# Designing a minibinder against SecB

The target is the protein-export chaperone SecB from Weissella confusa.

Target sequence: MAVINFLDYQLTGLKYEKNYDFLEREDGNVGYEPVFNYSVSNTDYEKKLYEVKVSVGINATEFPFVVSVDLVAQFNFDSENPDDNFEDFLPNALAIVFPYLRSAVSQLSLMSNEYSALQFPTVNLYQLIQQNKNN

Starting binder: SDDDIYIELLDYEEEDGFAYADYYVEYKGKPYRAVAYAEEKDDYVAYMIALSENADEFPVPNGEIKMLNEKIPKGKAKSLEDVVAEFVRRQ

Predicted complex (target, then binder):
Amino acid sequence: MAVINFLDYQLTGLKYEKNYDFLEREDGNVGYEPVFNYSVSNTDYEKKLYEVKVSVGINATEFPFVVSVDLVAQFNFDSENPDDNFEDFLPNALAIVFPYLRSAVSQLSLMSNEYSALQFPTVNLYQLIQQNKNN
Amino acid sequence: SDDDIYIELLDYEEEDGFAYADYYVEYKGKPYRAVAYAEEKDDYVAYMIALSENADEFPVPNGEIKMLNEKIPKGKAKSLEDVVAEFVRRQ
């Protein structure tokens, strides 16, 4: 059995900026493509501590604003199998923090008092990780 | 027995063969919170479950999160709820 202890997280970067080049059209908006990045590092080998950094953002000219959120999370990893490593469970760790990331994006976009809170589906983040898992 | 478990769906998303669910669960007087994912493949469904004993907020800092990664052949396919219930019963 593998066990992840989620220790804490911090929002390390929050950005909102209106896109003054955006032209609103009557036919509505087309979709947008979020940029998603993550990395993992072992911060203490003997204590089995890991740090997971996640960033998500929208910076497209066809979207009314730029938004980005940077999050860092700390984990402890323990497994009965000595061949297991935290990197094999990185999708699980990212799934644990996705709700916080989604909430931060929604709150940040809502604070503009101009646009509805941006809600991107949690399942889309999971899709991106699974598509990159074997790369 | 299944009659001793309570499961409440708190959130659900689904797209293009992927699903996400957030469950509140009670089993033998203990509360749980489960975040569950499913991905449909050609021959199987892959499930990923993260289970915490803190039912009010998930994930909770400084908390143990138990993980299940399981691949189930499509001929034996289960709902996300059933996979979560089975994982909670193992606790």

The structures and binding effects that follow may be plausible, but all are computed predictions and none has been measured.

## The sheet facing the target's helices

Does making Y20F and Y37F together in the binder compromise recognition of the target? No, predicted recognition improves, and this mutant becomes the incumbent, the design on which further replacements are made. Binder F20, on strand 2, keeps the tyrosine's contact with target T122 and adds V123. Binder F37, on strand 3, still lies against target A95, T122 and Y126. Shedding hydroxyls plausibly suits this largely nonpolar patch, although neither replacement is tested alone.

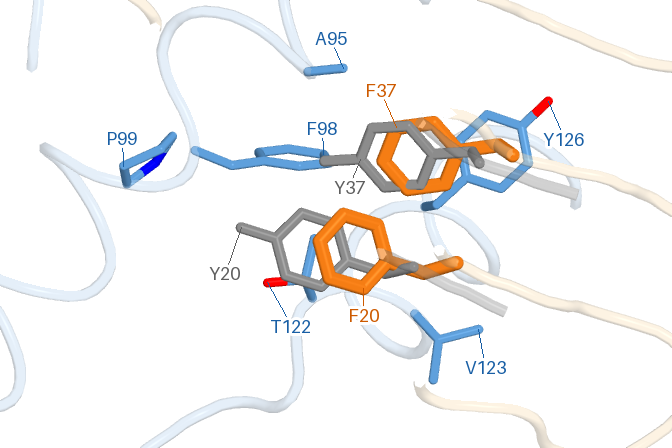
Binder Y20F and Y37F near target A95, T122, V123 and Y126, with old side chains gray, new ones orange and target residues blue. Throughout, dashed lines are the polar contacts of just the one model drawn; some don't hold up in repeat predictions, and the text doesn't count them.

In terms of binding, is the M48F mutant an improvement or a regression over the incumbent? A predicted regression, so it is dropped. Binder M48, on strand 4, nestles against target P91, N92 and Y126, while the mutant cannot be placed reliably on the target. A rigid ring may fit poorly where a flexible methionine can adapt.

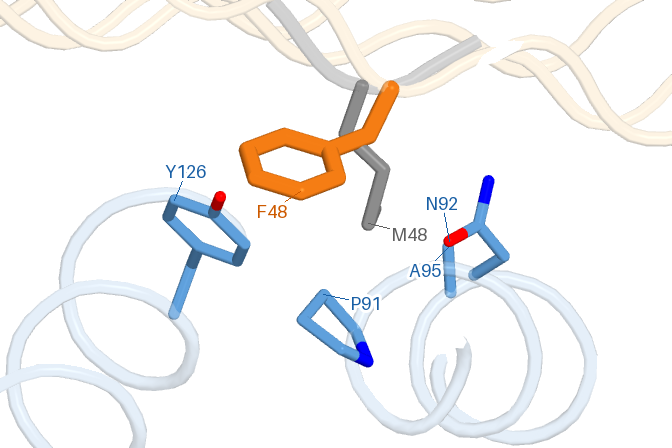
Binder M48F with target P91, N92, A95 and Y126.

What consequence does D16Q have for binding? Predicted binding becomes weaker, and the incumbent stays. Binder D16 sits in a loop and only grazes target Q127, yet the glutamine mutant has no dependable docked structure. So faint a contact does not explain the loss.

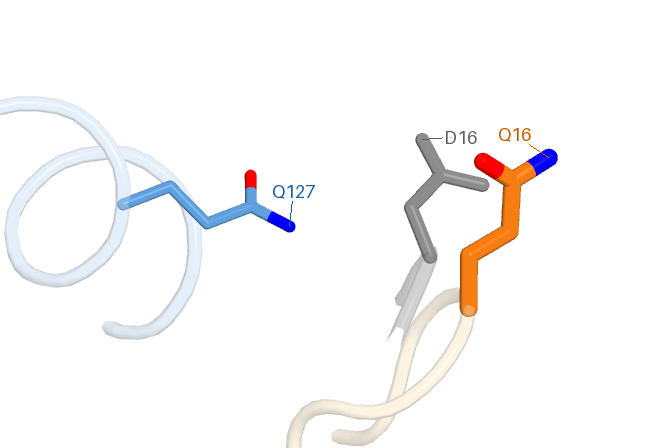
Binder D16Q beside target Q127.

## The edge strand and its neighbors

Do E39G, I49V, N62G and K66M together compromise recognition? No, it is predicted to improve, and all four are carried forward. On binder strand 3, G39 gives up the glutamate's hydrogen bond to target Q130, while V49 on strand 4 brushes target N92 as isoleucine did. The others lie on strand 5, the edge strand that pairs with the target's N-terminal strand. Binder G62 keeps a backbone hydrogen bond to target F6 but loses the link to L7, and binder M66 stays in light contact with the target's first residues. Elsewhere, binder N69 gains a hydrogen bond to the backbone of target D88, and binder G63 loses its pairing with target F6. These mixed changes offer no clear cause for the gain.

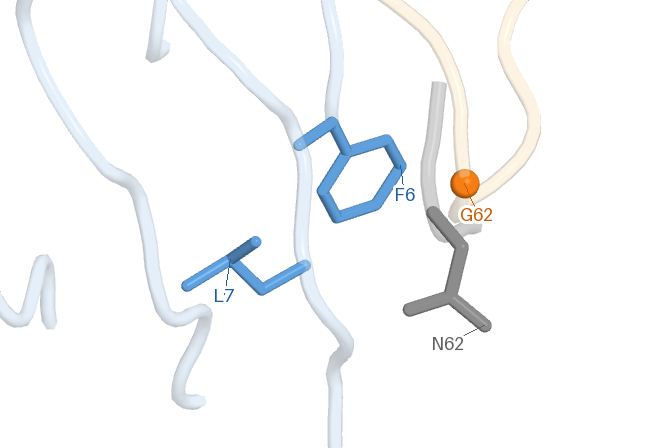
Binder N62G with target F6 and L7.

Is the mutant combining A38R, A46L, I65L and M67G an improvement or a regression? A large predicted regression, with no trustworthy pose, and it is discarded. Binder A38 and A46 hardly reach target Y126, but the other two positions anchor the edge strand. Binder I65 pairs with the backbone of target I4 and rests on I96. Binder M67 pairs with target A2 and fills a mostly hydrophobic site formed by I4, F77, F89 and N92. Glycine would leave that site empty, a likely contributor, though the blame cannot be assigned to one replacement.

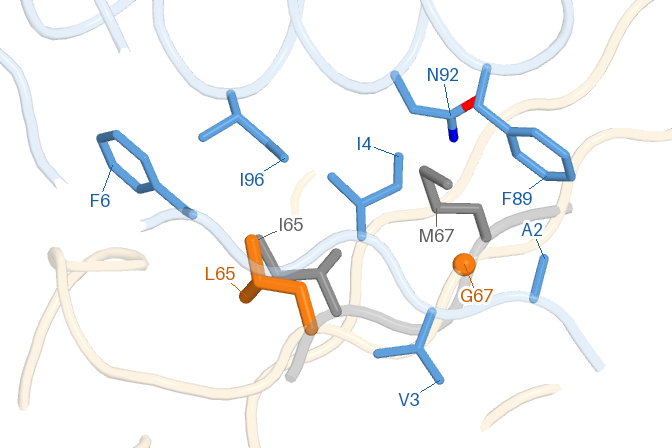
Binder M67G and I65L among target A2, I4, F6, F89, N92 and I96.

What does G63S do to binding? Modelled binding becomes stronger, giving a new incumbent. Binder G63 only skims target I4, N5 and F6, whereas S63 restores the backbone hydrogen bond to F6. Because the bond uses the main chain, serine probably helps indirectly, making the strand less floppy while adding little bulk.

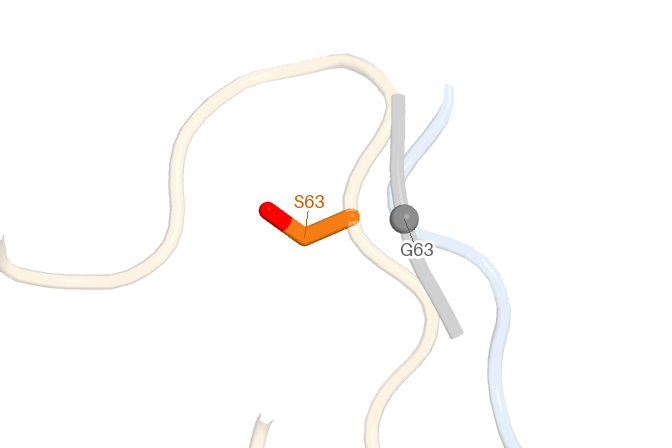
Binder G63S, with no target residue near enough to be drawn.

## The central strands and the target's N-terminal region

Does M48F compromise recognition when made in this incumbent? Yes, predicted recognition suffers again, and methionine stays. This time binder F48 has a modelled position, touching target P91, N92 and Y126 just as methionine does. Farther off, binder E13 trades its contacts with target V123 for bonds to R102 and T122, and binder E15 loses its hydrogen bond to target N124. The ring may nudge the sheet out of its preferred seating, so keeping the same neighbors need not mean fitting equally well.

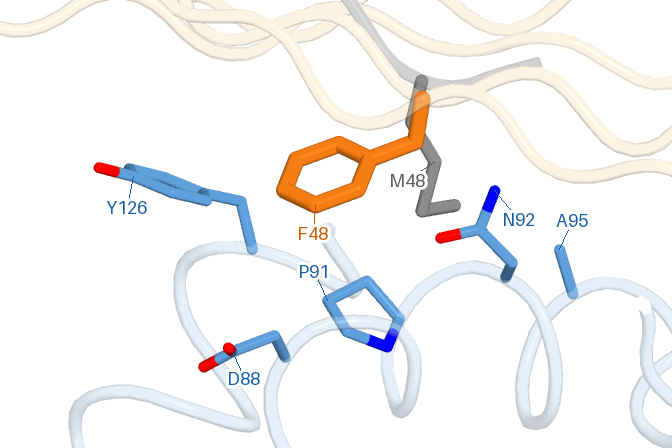
Binder M48F with target D88, P91, N92, A95 and Y126.

Do P31A, K41E, F58Y and S63Y together amount to an improvement or a regression? A large regression in predicted binding, so none is kept. Binder position 31, on strand 3, has no lasting contact with the target either way. In the binder's loops, E41 now leans on target Y126, and Y58 presses more fully on target I96. Binder Y63, however, loses the backbone bond that serine made to target F6. Weakened strand pairing may outweigh the added packing, though the replacements are not separated.

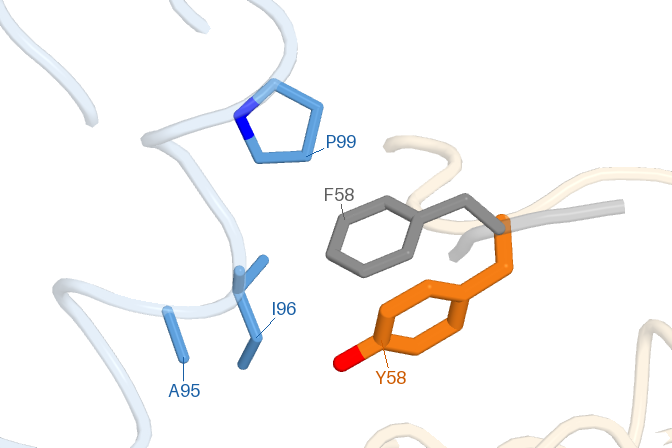
Binder F58Y with target A95, I96 and P99.

What consequence do M67V and Q91F have for binding? It is predicted to become much weaker, and the incumbent holds. Binder Q91, at the chain's end, scarcely meets target M1, while binder M67 reaches in to target I4, F77 and F89. No convincing complex emerges for the mutant. Valine is hydrophobic but short and branched, so, like glycine, it may fail to fill the site. An effect of Q91F cannot be excluded.

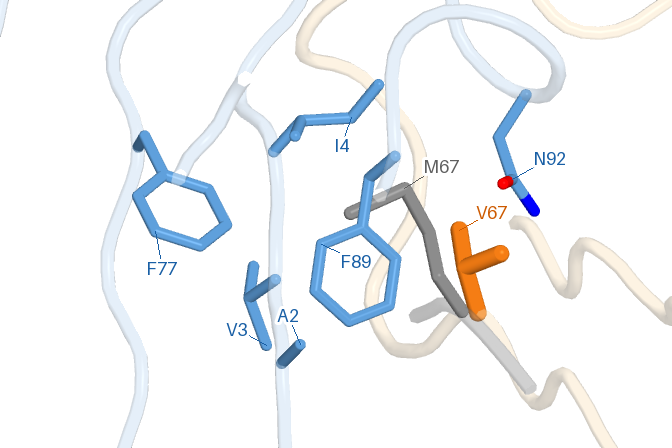
Binder M67V laid onto the earlier design's pose, with target A2, V3, I4, F77, F89 and N92.

Does M66R compromise recognition? No, predicted recognition is essentially unaffected, and the incumbent keeps its methionine. Either side chain at binder position 66 lies against target M1. Arginine's long aliphatic stem can presumably stand in for methionine while its charged tip stays in water.

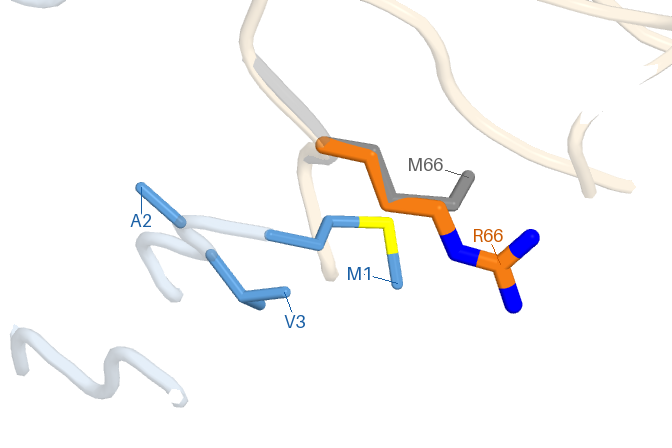
Binder M66R with target M1, A2 and V3.

Is the A50N mutant an improvement or a regression? A predicted improvement, and it takes over as the incumbent. Binder A50, on strand 4, makes only glancing contact with target I96. N50 packs against target N92 and hydrogen-bonds to both its side chain and its backbone, and the backbone of binder L68 also gains a bond to that residue. An amide can both donate and accept hydrogen bonds, which probably makes it a good partner for this polar spot amid hydrophobic neighbors.

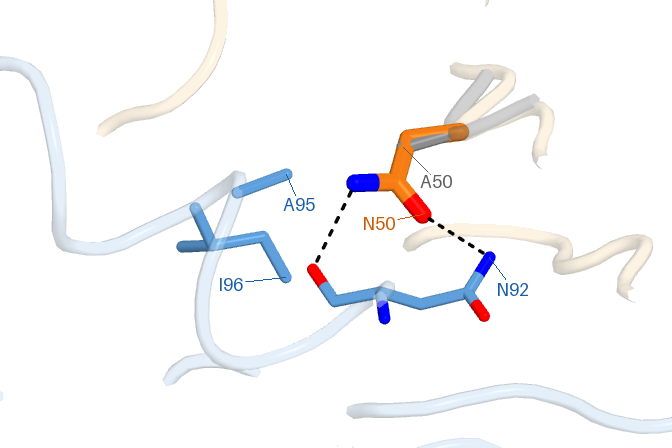
Binder A50N with target N92, A95 and I96.

## The two flanks of the interface

How do E13M and G62M together affect binding? Predicted binding becomes far weaker, with no reliable pose, and both are rejected. Binder E13, on strand 1, hydrogen-bonds to target T122, a role that methionine is ill suited to fill. On the opposite flank, binder G62 pairs with the backbone of target F6, where a long nonpolar side chain might be awkward. Either replacement could be responsible.

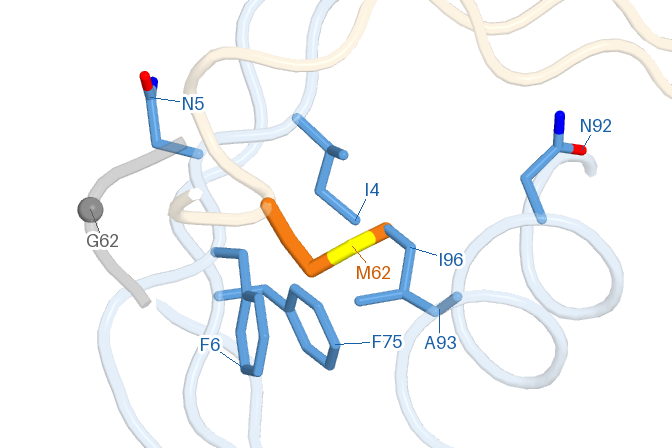
Binder G62M laid onto the earlier design's pose, with target I4, N5, F6, N92 and I96.

Does the combination of E15G, F20I, E64L and M66L compromise recognition? Yes, severely in the prediction, and the incumbent stands. Binder E15 has no persistent target contact in the incumbent, but binder F20 covers target T122, and binder E64 and M66 rest on target V3 and M1. The mutant's placement is too uncertain to show new contacts. Losing the ring at position 20 or putting glycine into strand 1 could each hurt, but the cause is unresolved.

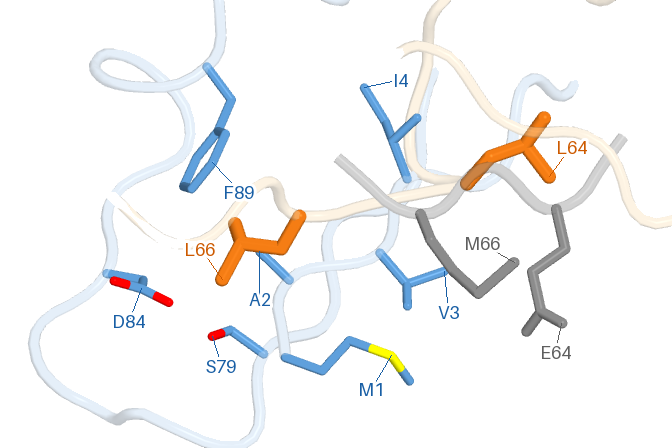
Binder M66L and E64L laid onto the earlier design's pose, with target M1, A2, V3, I4 and F89.

Is E15Q on its own an improvement or a regression? Neither; its predicted binding is on par, and it is not adopted. Binder Q15 forms a hydrogen bond to the backbone of target T122, where the glutamate had no stable partner. A bond at the exposed rim may be worth little, since water can satisfy the same groups.

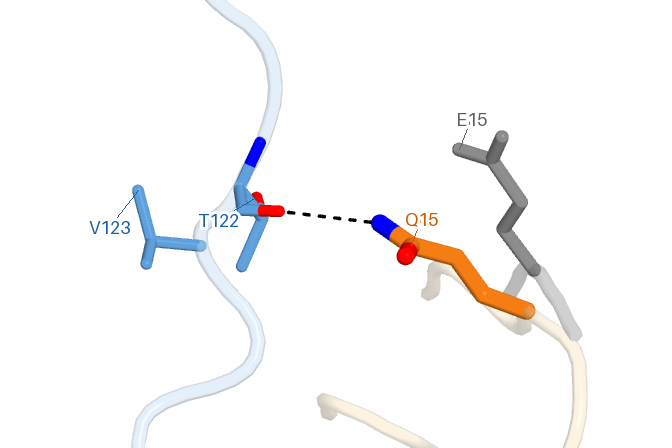
Binder E15Q with target T122 and V123.

What consequence does F18M have for binding? Practically none is predicted, so phenylalanine remains. Binder F18, on strand 2, sits on target V123, while M18 spreads over T122, V123 and N124. Meanwhile binder F37 loses its contact with target T122. The exchange appears to be even, suggesting that this position can use a sizeable nonpolar side chain without needing a ring.

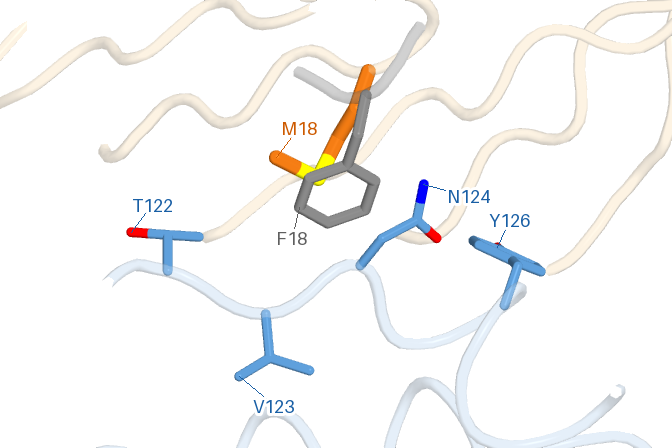
Binder F18M with target T122, V123, N124 and Y126.

Does M66R compromise recognition now that the binder carries N50? No, this time predicted recognition improves, and the mutant becomes the incumbent. Binder R66 still just lies against target M1, and the contacts that change are elsewhere. Binder E13 regains packing on target P121 and V123, and binder E15 recovers its hydrogen bond to target N124, while the bonds from binder E13 to target T122 and from binder L68 to target N92 disappear. Since the same replacement was neutral earlier, the benefit seems to depend on context, and the local contact does not explain it.

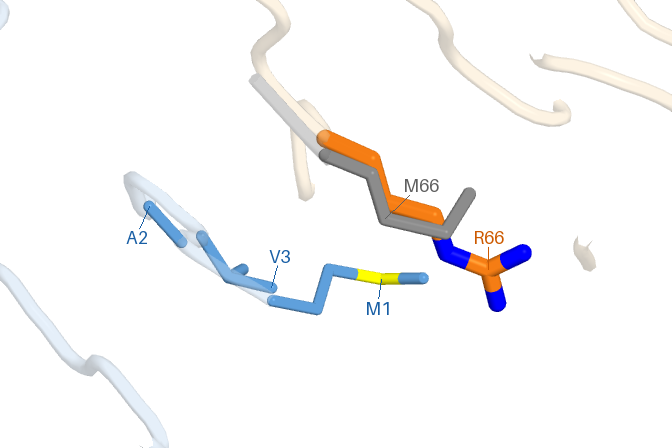
Binder M66R beside target M1, A2 and V3.

## Around the target's Y126 and F6

Is the M48G mutant an improvement or a regression? Neither; it is predicted to perform about as well, and the incumbent is retained. Methionine's packing against target P91, N92 and Y126 is lost, but the backbone of binder G48 hydrogen-bonds to Y126. Set beside the phenylalanine mutants, this suggests that the site tolerates an empty space better than a bulky ring.

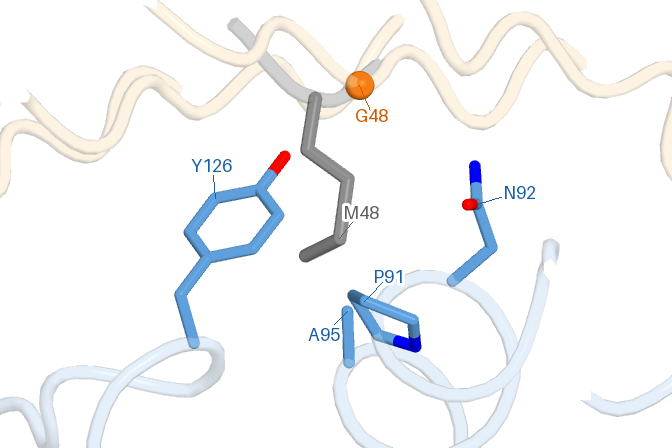
Binder M48G with target P91, N92, A95 and Y126.

What do F18H, K41I, S63P and N69Q together do to binding? Computed binding becomes much weaker, with no credible pose, and the set is discarded. In the incumbent, binder F18 lies on target Y126, Q127 and Q130, binder K41 is barely within reach of target Q130, and binder N69 hydrogen-bonds to target N92. Binder S63 pairs with the backbone of target F6. Proline lacks a backbone NH and distorts strands, making it a natural suspect, though the more polar histidine or the longer glutamine may contribute.

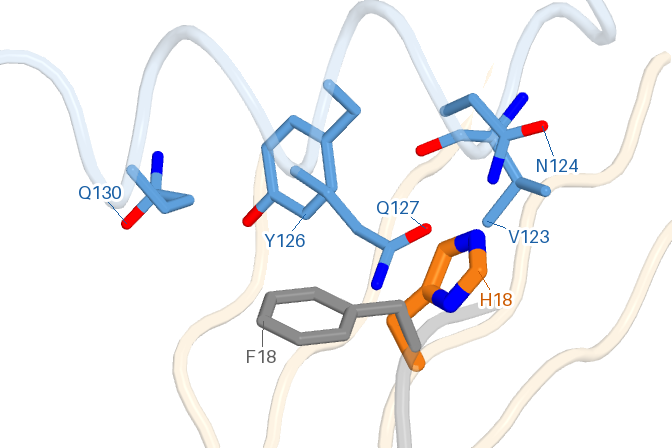
Binder F18H laid onto the earlier design's pose, with target V123, N124, Y126, Q127 and Q130.

Do A38L, K41R, V49A and G62L together compromise recognition? Yes, predicted recognition is badly compromised, and the incumbent remains. The binder shifts to a different pose in which none of these positions holds a consistent contact. The light touches of binder positions 38, 41 and 49 vanish, along with the backbone bond from binder position 62 to target F6. The binder's F58 and P59 loop also lets go of target P99 and Y100. As with G62M, a large hydrophobic side chain at position 62 may upset the pairing, but neither is tested alone.

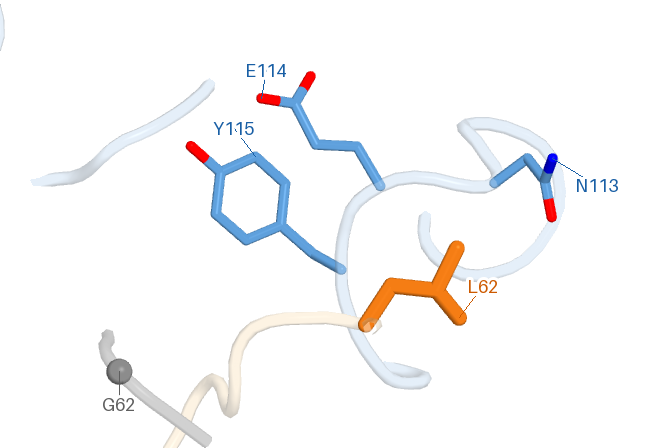
Binder G62L, with the old binder laid onto the new pose beside target N113, E114 and Y115.

## What the target asks of a binder

The best design overall carries Y20F, Y37F, E39G, I49V, A50N, N62G, G63S and K66R relative to the start. Its predicted binding is far better than the starting binder's, and its interface is modelled with confidence.

Final binder: SDDDIYIELLDYEEEDGFAFADYYVEYKGKPYRAVAFAGEKDDYVAYMVNLSENADEFPVPGSEIRMLNEKIPKGKAKSLEDVVAEFVRRQ

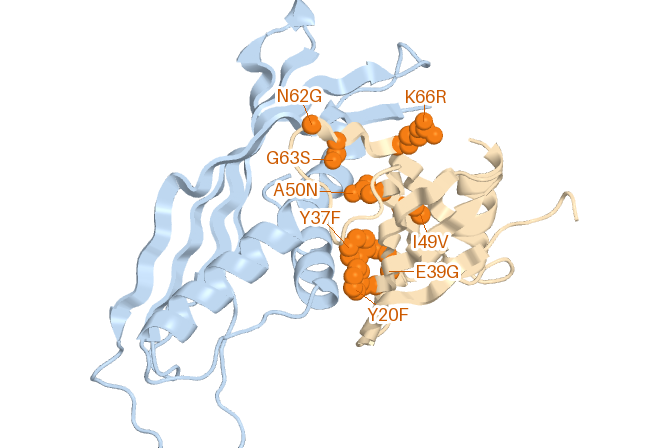
The whole final complex, with the target pale blue, the binder pale orange and the side chains that differ from the start shown as orange spheres.

The predictions favor an edge strand whose backbone pairs with target A2, I4 and F6. Along it, they favor glycine at binder position 62, serine at 63, isoleucine at 65 against target I96, and a long hydrophobic methionine at 67 reaching target F77 and F89. Arginine at binder position 66 helps in one context only. Target N92 is well served by amides at binder positions 50 and 69, with the clearest evidence for N50.

Over the target's helices, the favored design places phenylalanines at binder positions 20 and 37 against target A95, F98, T122, V123 and Y126. Binder E13 hydrogen-bonds to the backbone of target T122 and V123, and binder F58 and P59 hold the region around target Y100. There is latitude at binder position 15 for glutamine, at 18 for methionine and at 48 for glycine.

The predictions argue most directly against phenylalanine at binder position 48 and glutamine at 16. With less certainty, because these replacements come in groups, they also disfavor shortening binder M67, putting large hydrophobic side chains at 62, and placing tyrosine or proline at 63.